User: How does a small helical binder grip a surface that mixes exposed hydrophobic side chains with acidic residues and polar backbone groups? My target is a CHRD domain-containing protein from Cyanophyceae, and my starting design is a 77-residue minibinder.

Target: MAAVGLAAALSLAPSISANAATFTYSSSLSGQNEVPPNASTATGLVTGALSGDPTNWQFSYDVSFDGLSAELILAHIHLAAPDPANPNLPATQRTGPVVHDLNNAPVNQGVTSGMFSGVWTSVDVMQAGMVDPATVYQSFLAGQYYFNLHSDTPEFAAPGEIRGQIEFEQAAAVPEPMTGAAMLAAGAIAVATTRQKQRSAP

Starting binder: MEKDEFKLALKKSKQEFRYYVKRFDKYFKKYEEYKKKGDNKGAEKAEKRLEMDYDVMLKMMKEMEEFLEAYEESLKK

The predicted pose of the binder on its target:
Amino acid sequence: MAAVGLAAALSLAPSISANAATFTYSSSLSGQNEVPPNASTATGLVTGALSGDPTNWQFSYDVSFDGLSAELILAHIHLAAPDPANPNLPATQRTGPVVHDLNNAPVNQGVTSGMFSGVWTSVDVMQAGMVDPATVYQSFLAGQYYFNLHSDTPEFAAPGEIRGQIEFEQAAAVPEPMTGAAMLAAGAIAVATTRQKQRSAP
Amino acid sequence: MEKDEFKLALKKSKQEFRYYVKRFDKYFKKYEEYKKKGDNKGAEKAEKRLEMDYDVMLKMMKEMEEFLEAYEESLKK
């Protein structure tokens, strides 16, 4: 029966599809989130998602910002690096190096407000330095990254003006796409012979 | 800090540093042009830009030292 061969083929294929996950986030950017906090009244919001698995992922961001003290010159994701002098600080109270330049940011264009969108992918990470993308994926999920927008003033050019930590909501699991056709065939046989309704729940 | 994350951070920090080196060189050339013309106001503006970019480069060097120390500490575990 072709159903036996179909079941074997499904067991070989589903591991790739079943591992897909989507984590969403909403990050509010403010001067109060900087380390140390500053008095800027500028605001920002970034929303998006981390989707895929540790070896093949995409991180999306939809950014809005308003009221920077001077033109936007740099827009980054930073690693909240460990602080050797204060090893117990949470990631929201640490600073560290750039890990990604935000794509499509209107840097050096004289704007103090704007909107832009981009993606950062596991392929980009590999091309940047032969870095294992699973390391970045794990650091995302551990809340070790933050957004920082820098404006062109002595006060904010280096430390940035507004910051927001990247913290994800719990992922929603999605069923295997191939299950629909196979489950319809298997379901019809089971109802006719055994009346079993034990199927994997989403 | 994991070794691969350190490598990524180091490469990006070097790219950022080079961005400011290029900005510094640009404004240094503008400063020299203004000085040759006797345009003291233009020279003063270019000099303030050079001072800001220099301070940013110093802070980037400090940040690189700090994440190197954090990486070295992680190797002791």

Advisor: It has to cover the hydrophobic patches while leaving polar groups with either a partner or access to water. All structures and binding outcomes here are model predictions, so experiments might show something different.

User: The binder's A9, in helix 1, rests against the target's P97. Would A to S at position 9 be a gain or a loss for binding?

Advisor: A large predicted loss. The variant has no reliable bound pose, perhaps because a hydroxyl is costly to bury against a nonpolar proline ring. The starting design remains the current lead, and only improvements carry forward.

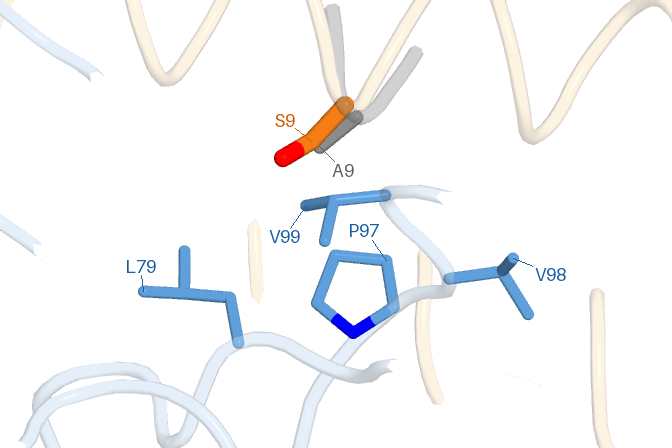
A to S at position 9, with the old side chain gray, the new one orange, and target residues L79, P97, V98 and V99 blue. Each close-up shows one of several predicted models, with close polar atoms joined by dashes; some don't hold up in repeat predictions, and the text doesn't count them.

User: The binder's F67, in helix 2, also meets the target's P97. What is the expected outcome of F to S at position 67?

Advisor: Probably much weaker binding, with no clear placement on the target. Serine is likely too small and polar to replace the ring covering that proline.

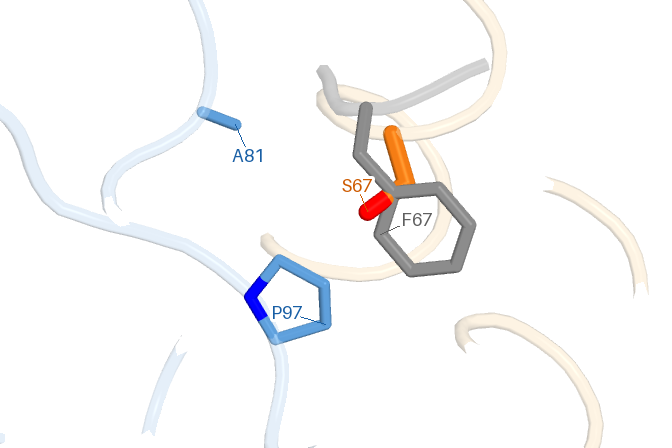
F to S at position 67, overlaid on the earlier pose, with target residues A81 and P97.

User: In helix 1, L8 nestles among the target's V99, W120 and V131. Does L to M at position 8 raise affinity?

Advisor: No, predicted affinity falls, and the pose becomes uncertain. Methionine is hydrophobic too, so leucine's branched, less flexible shape may be what suits this patch.

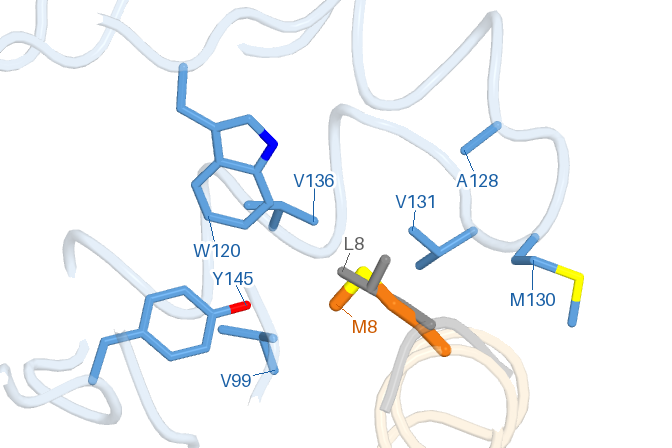
L to M at position 8, with target residues including V99, W120 and V131.

User: E63, in helix 2, only grazes the target's G96. Is binding gained or reduced with E to Y at position 63?

Advisor: Reduced, in the prediction, and no dependable pose emerges. Such a marginal original contact does not explain the loss.

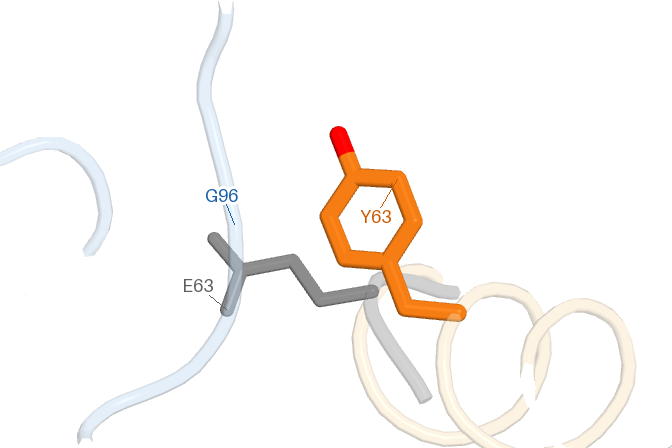
E to Y at position 63, beside target residue G96.

User: E16, in helix 1, lies against the target's H76. Would E to D at position 16 be a gain or a loss?

Advisor: Neither one, as modelled. The shorter side chain leaves H76 and sits near the target's like-charged D101, and the binder's Y19 loses the target's L74. Meanwhile, the binder's K12 forms a salt bridge with D101 and its K59 meets the target's P159. These changes may cancel out, and the mutation is not kept.

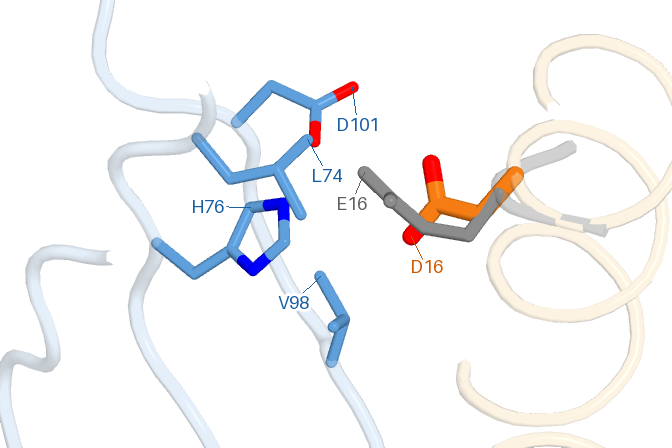
E to D at position 16, with target residues L74, H76, V98 and D101.

User: M52, in helix 2, contacts the target's T153, P154 and A157. What should I expect from M to K at position 52?

Advisor: Sharply diminished predicted binding, without a trustworthy pose. This loop probably accepts methionine's uncharged tip much more readily than a charge that needs water around it.

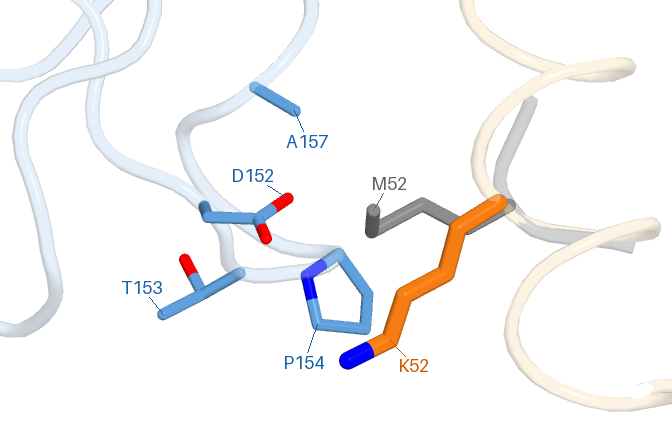
M to K at position 52, overlaid on the earlier pose, with target residues D152, T153, P154 and A157.

User: D4, early in helix 1, touches the target's V131, D132 and T135, and hydrogen bonds to the D132 backbone despite their like charges. Is D to L at position 4 a gain-of-affinity mutation?

Advisor: No, it reduces computed affinity and leaves the placement in doubt. Losing a small polar group that fits here may cost more than removing the repulsion saves.

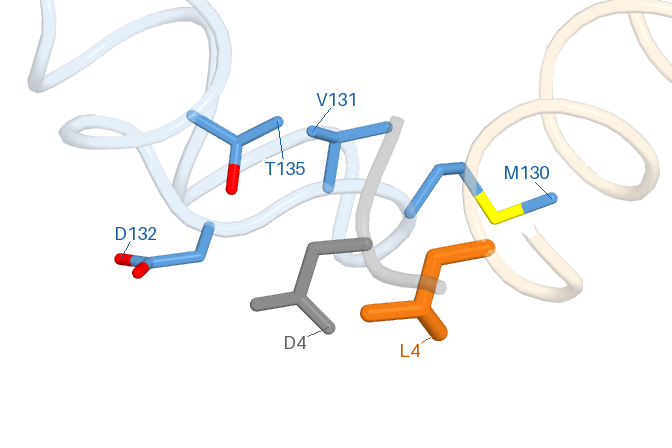
D to L at position 4, with target residues M130, V131, D132 and T135.

User: The binder's neighboring E5 lies against the target's L79 and T135 and hydrogen bonds to its S139 and Y145. Is binding gained or reduced with E to R at position 5?

Advisor: Greatly reduced, by prediction, with no settled pose. Glutamate can accept hydrogen bonds from those hydroxyls, a role that the longer, positive arginine probably cannot fill.

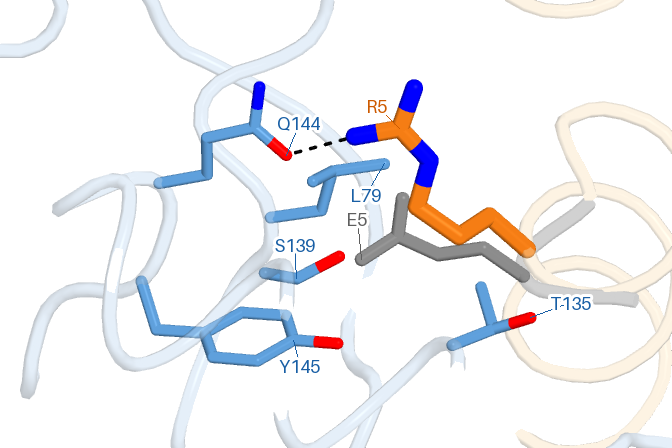
E to R at position 5, with target residues including L79, T135, S139 and Y145.

User: Back to the binder's F67, on the target's P97. Would F to Q at position 67 be a gain or a loss?

Advisor: A large computed loss, again without a convincing pose. Glutamine is longer than serine yet also fares badly, suggesting that the proline needs a broad nonpolar face against it.

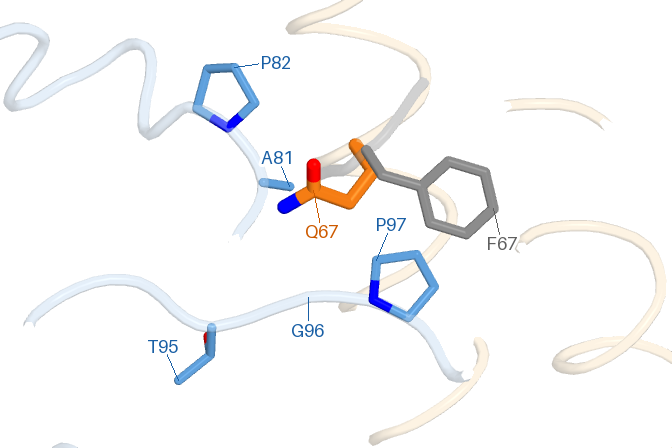
F to Q at position 67, overlaid on the earlier pose, with target residues including A81, G96 and P97.

User: K12, in helix 1, runs alongside the target's V98 and V99. What is the expected outcome of K to N at position 12?

Advisor: Probably improved binding, so this variant becomes the current lead. N12 keeps the valine contacts and adds a hydrogen bond to the V99 backbone. The binder's E16 also settles against the target's L74, and its Y19 against the target's N108. A short amide seems well placed to satisfy backbone beside a hydrophobic patch.

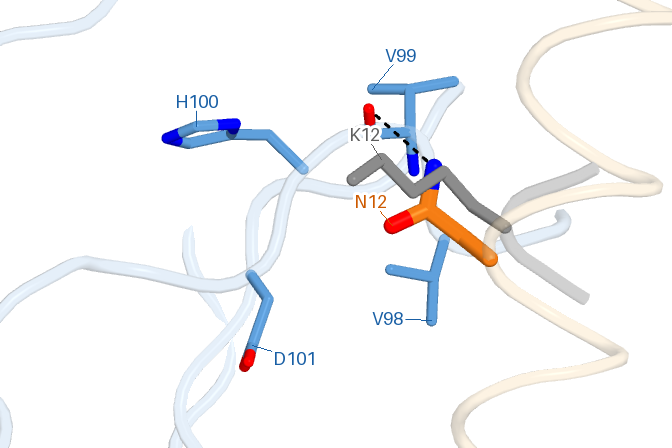
K to N at position 12, with target residues V98, V99, H100 and D101.

User: In this lead, D4 still touches the target's V131, T135 and like-charged D132. Does D to P at position 4 raise affinity?

Advisor: No, predicted affinity drops steeply, and the binder has no reliable placement. Like leucine, proline removes the polar side chain, and its ring may also constrain the start of the helix unfavorably.

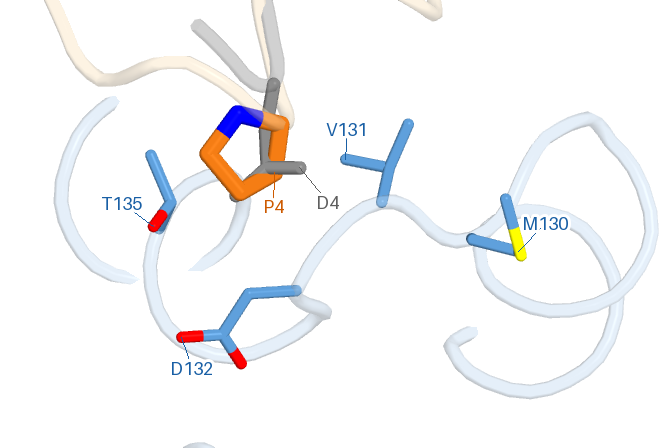
D to P at position 4, with target residues M130, V131, D132 and T135.

User: R49, in helix 2, forms a salt bridge with the target's D152. Is binding gained or reduced with R to K at position 49?

Advisor: Gained, as modelled, and K49 joins N12 in the current lead. The salt bridge persists, the binder's M52 picks up contact with the target's A157, and its K11 loses a hydrogen bond to the target's A128 backbone. Lysine may let the helix sit better against the loop, though the contacts do not settle this.

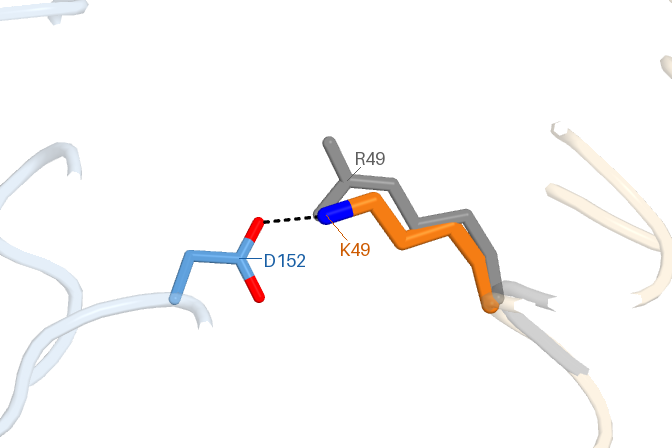
R to K at position 49, beside target residue D152.

User: Y27, in helix 1, just brushes the target's D152. Would Y to M at position 27 be a gain or a loss?

Advisor: A large predicted loss. M27 makes no lasting target contact, and the binder's Y19 loses its packing against the target's L74 and N108, although binder residues K11, E16 and V56 gain contacts. The ring at position 27 may support the binder's own shape.

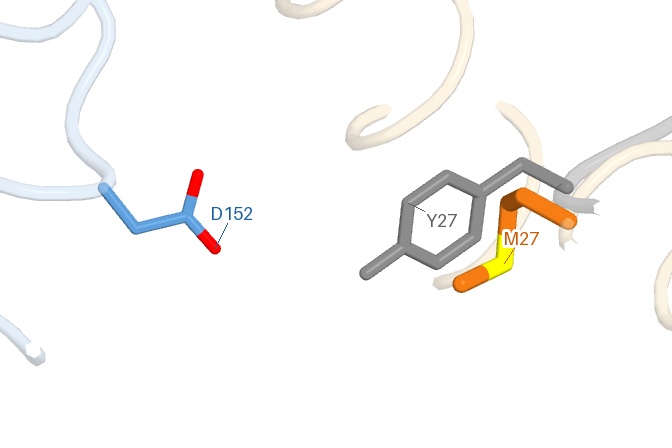
Y to M at position 27, beside target residue D152.

User: K7, in helix 1, leans on the target's V131. What is the expected outcome of K to I at position 7?

Advisor: Probably diminished binding. I7 only skims the target's G129, M130 and V131. Despite new contacts for the binder's E5 and K11, its D4 and E5 slip off the target's T135, and its M1 off the target's P97. Isoleucine may lack the reach to keep this end seated.

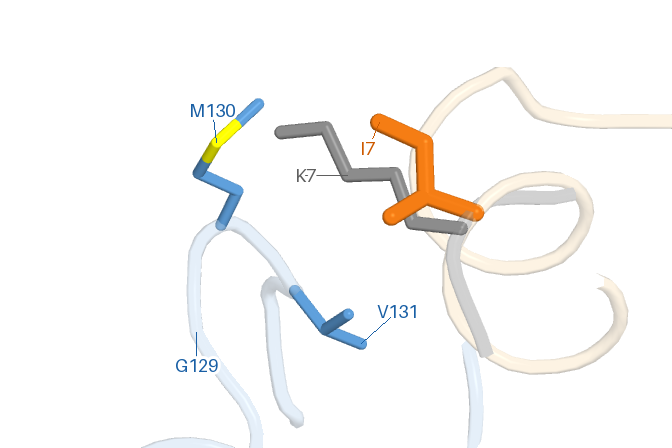
K to I at position 7, with target residues G129, M130 and V131.

User: The current lead still has F67 against the target's P97. Is F to Y at position 67 a gain-of-affinity mutation?

Advisor: Yes, predicted affinity improves, and this step adds Y67 to the current lead. Tyrosine keeps P97 and extends to the target's G96. It preserves the aromatic face that serine and glutamine lack, and its extra reach probably covers more of the loop.

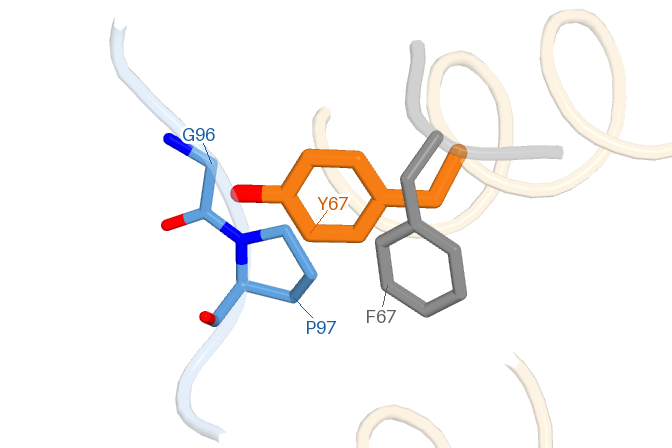
F to Y at position 67, with target residues G96 and P97.

User: K11, in helix 1, now has no persistent target contact. Is binding gained or reduced with K to Y at position 11?

Advisor: Strongly reduced, in the prediction, with no well-defined pose. The contacts offer no explanation, though a bulky ring might crowd the nearby target surface.

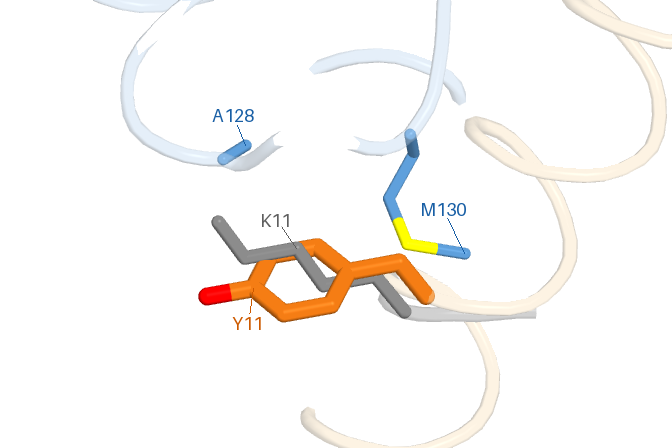
K to Y at position 11, with target residues A128 and M130.

User: D53, in helix 2, also lacks a stable partner on the target. Would D to Y at position 53 be a gain or a loss?

Advisor: A computed loss. Y53 hydrogen bonds to the target's D152, and the binder's K49 bonds to that residue's backbone. The binder's E16 also meets the target's H76, and its R23 pairs with the target's E71. These additions do not explain the result, which might reflect a cost within the binder.

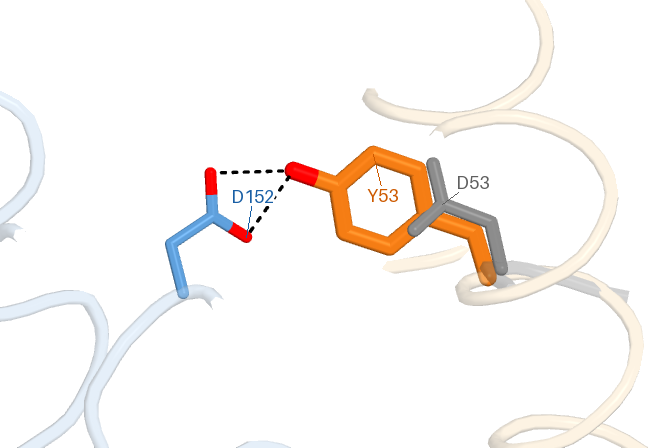
D to Y at position 53, beside target residue D152.

User: Which design comes out best overall?

Advisor: The one combining K to N at position 12, R to K at position 49 and F to Y at position 67. It is predicted to bind far better than the start, with a confidently modelled interface.

Final binder: MEKDEFKLALKNSKQEFRYYVKRFDKYFKKYEEYKKKGDNKGAEKAEKKLEMDYDVMLKMMKEMEEYLEAYEESLKK

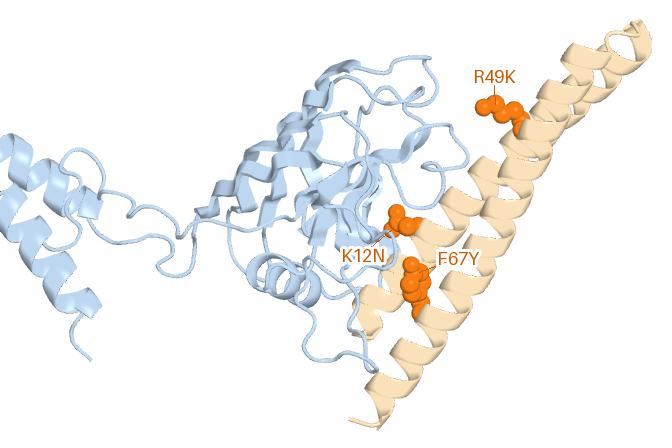
The whole final complex, with the target pale blue, the binder pale orange, and side chains that differ from the start as orange spheres.

User: What does this target want from a binder?

Advisor: The predictions favor closely fitted nonpolar contacts: leucine at binder position 8 against the target's V99 and V131, alanine at 9 and an aromatic ring at 67, preferably tyrosine, against its P97, and methionine at 52 against its T153, P154 and A157. The binder's Y19 and Y20 cover the target's L74, though no step tests them directly.

Among polar contacts, they favor aspartate at binder position 4 by the target's D132 backbone, glutamate at 5 for its S139 and Y145, asparagine at 12 for its V99 backbone, and lysine at 49, alongside the binder's R23, for the target's D152.

They argue against polar replacements for the binder's A9 or M52, removing the ring at 67, reversing the charge at 5, and leucine or proline at 4. At the margins, they favor keeping K7 and Y27 and avoiding tyrosine at 11, 53 and 63, since a position with little target contact is not necessarily free to change.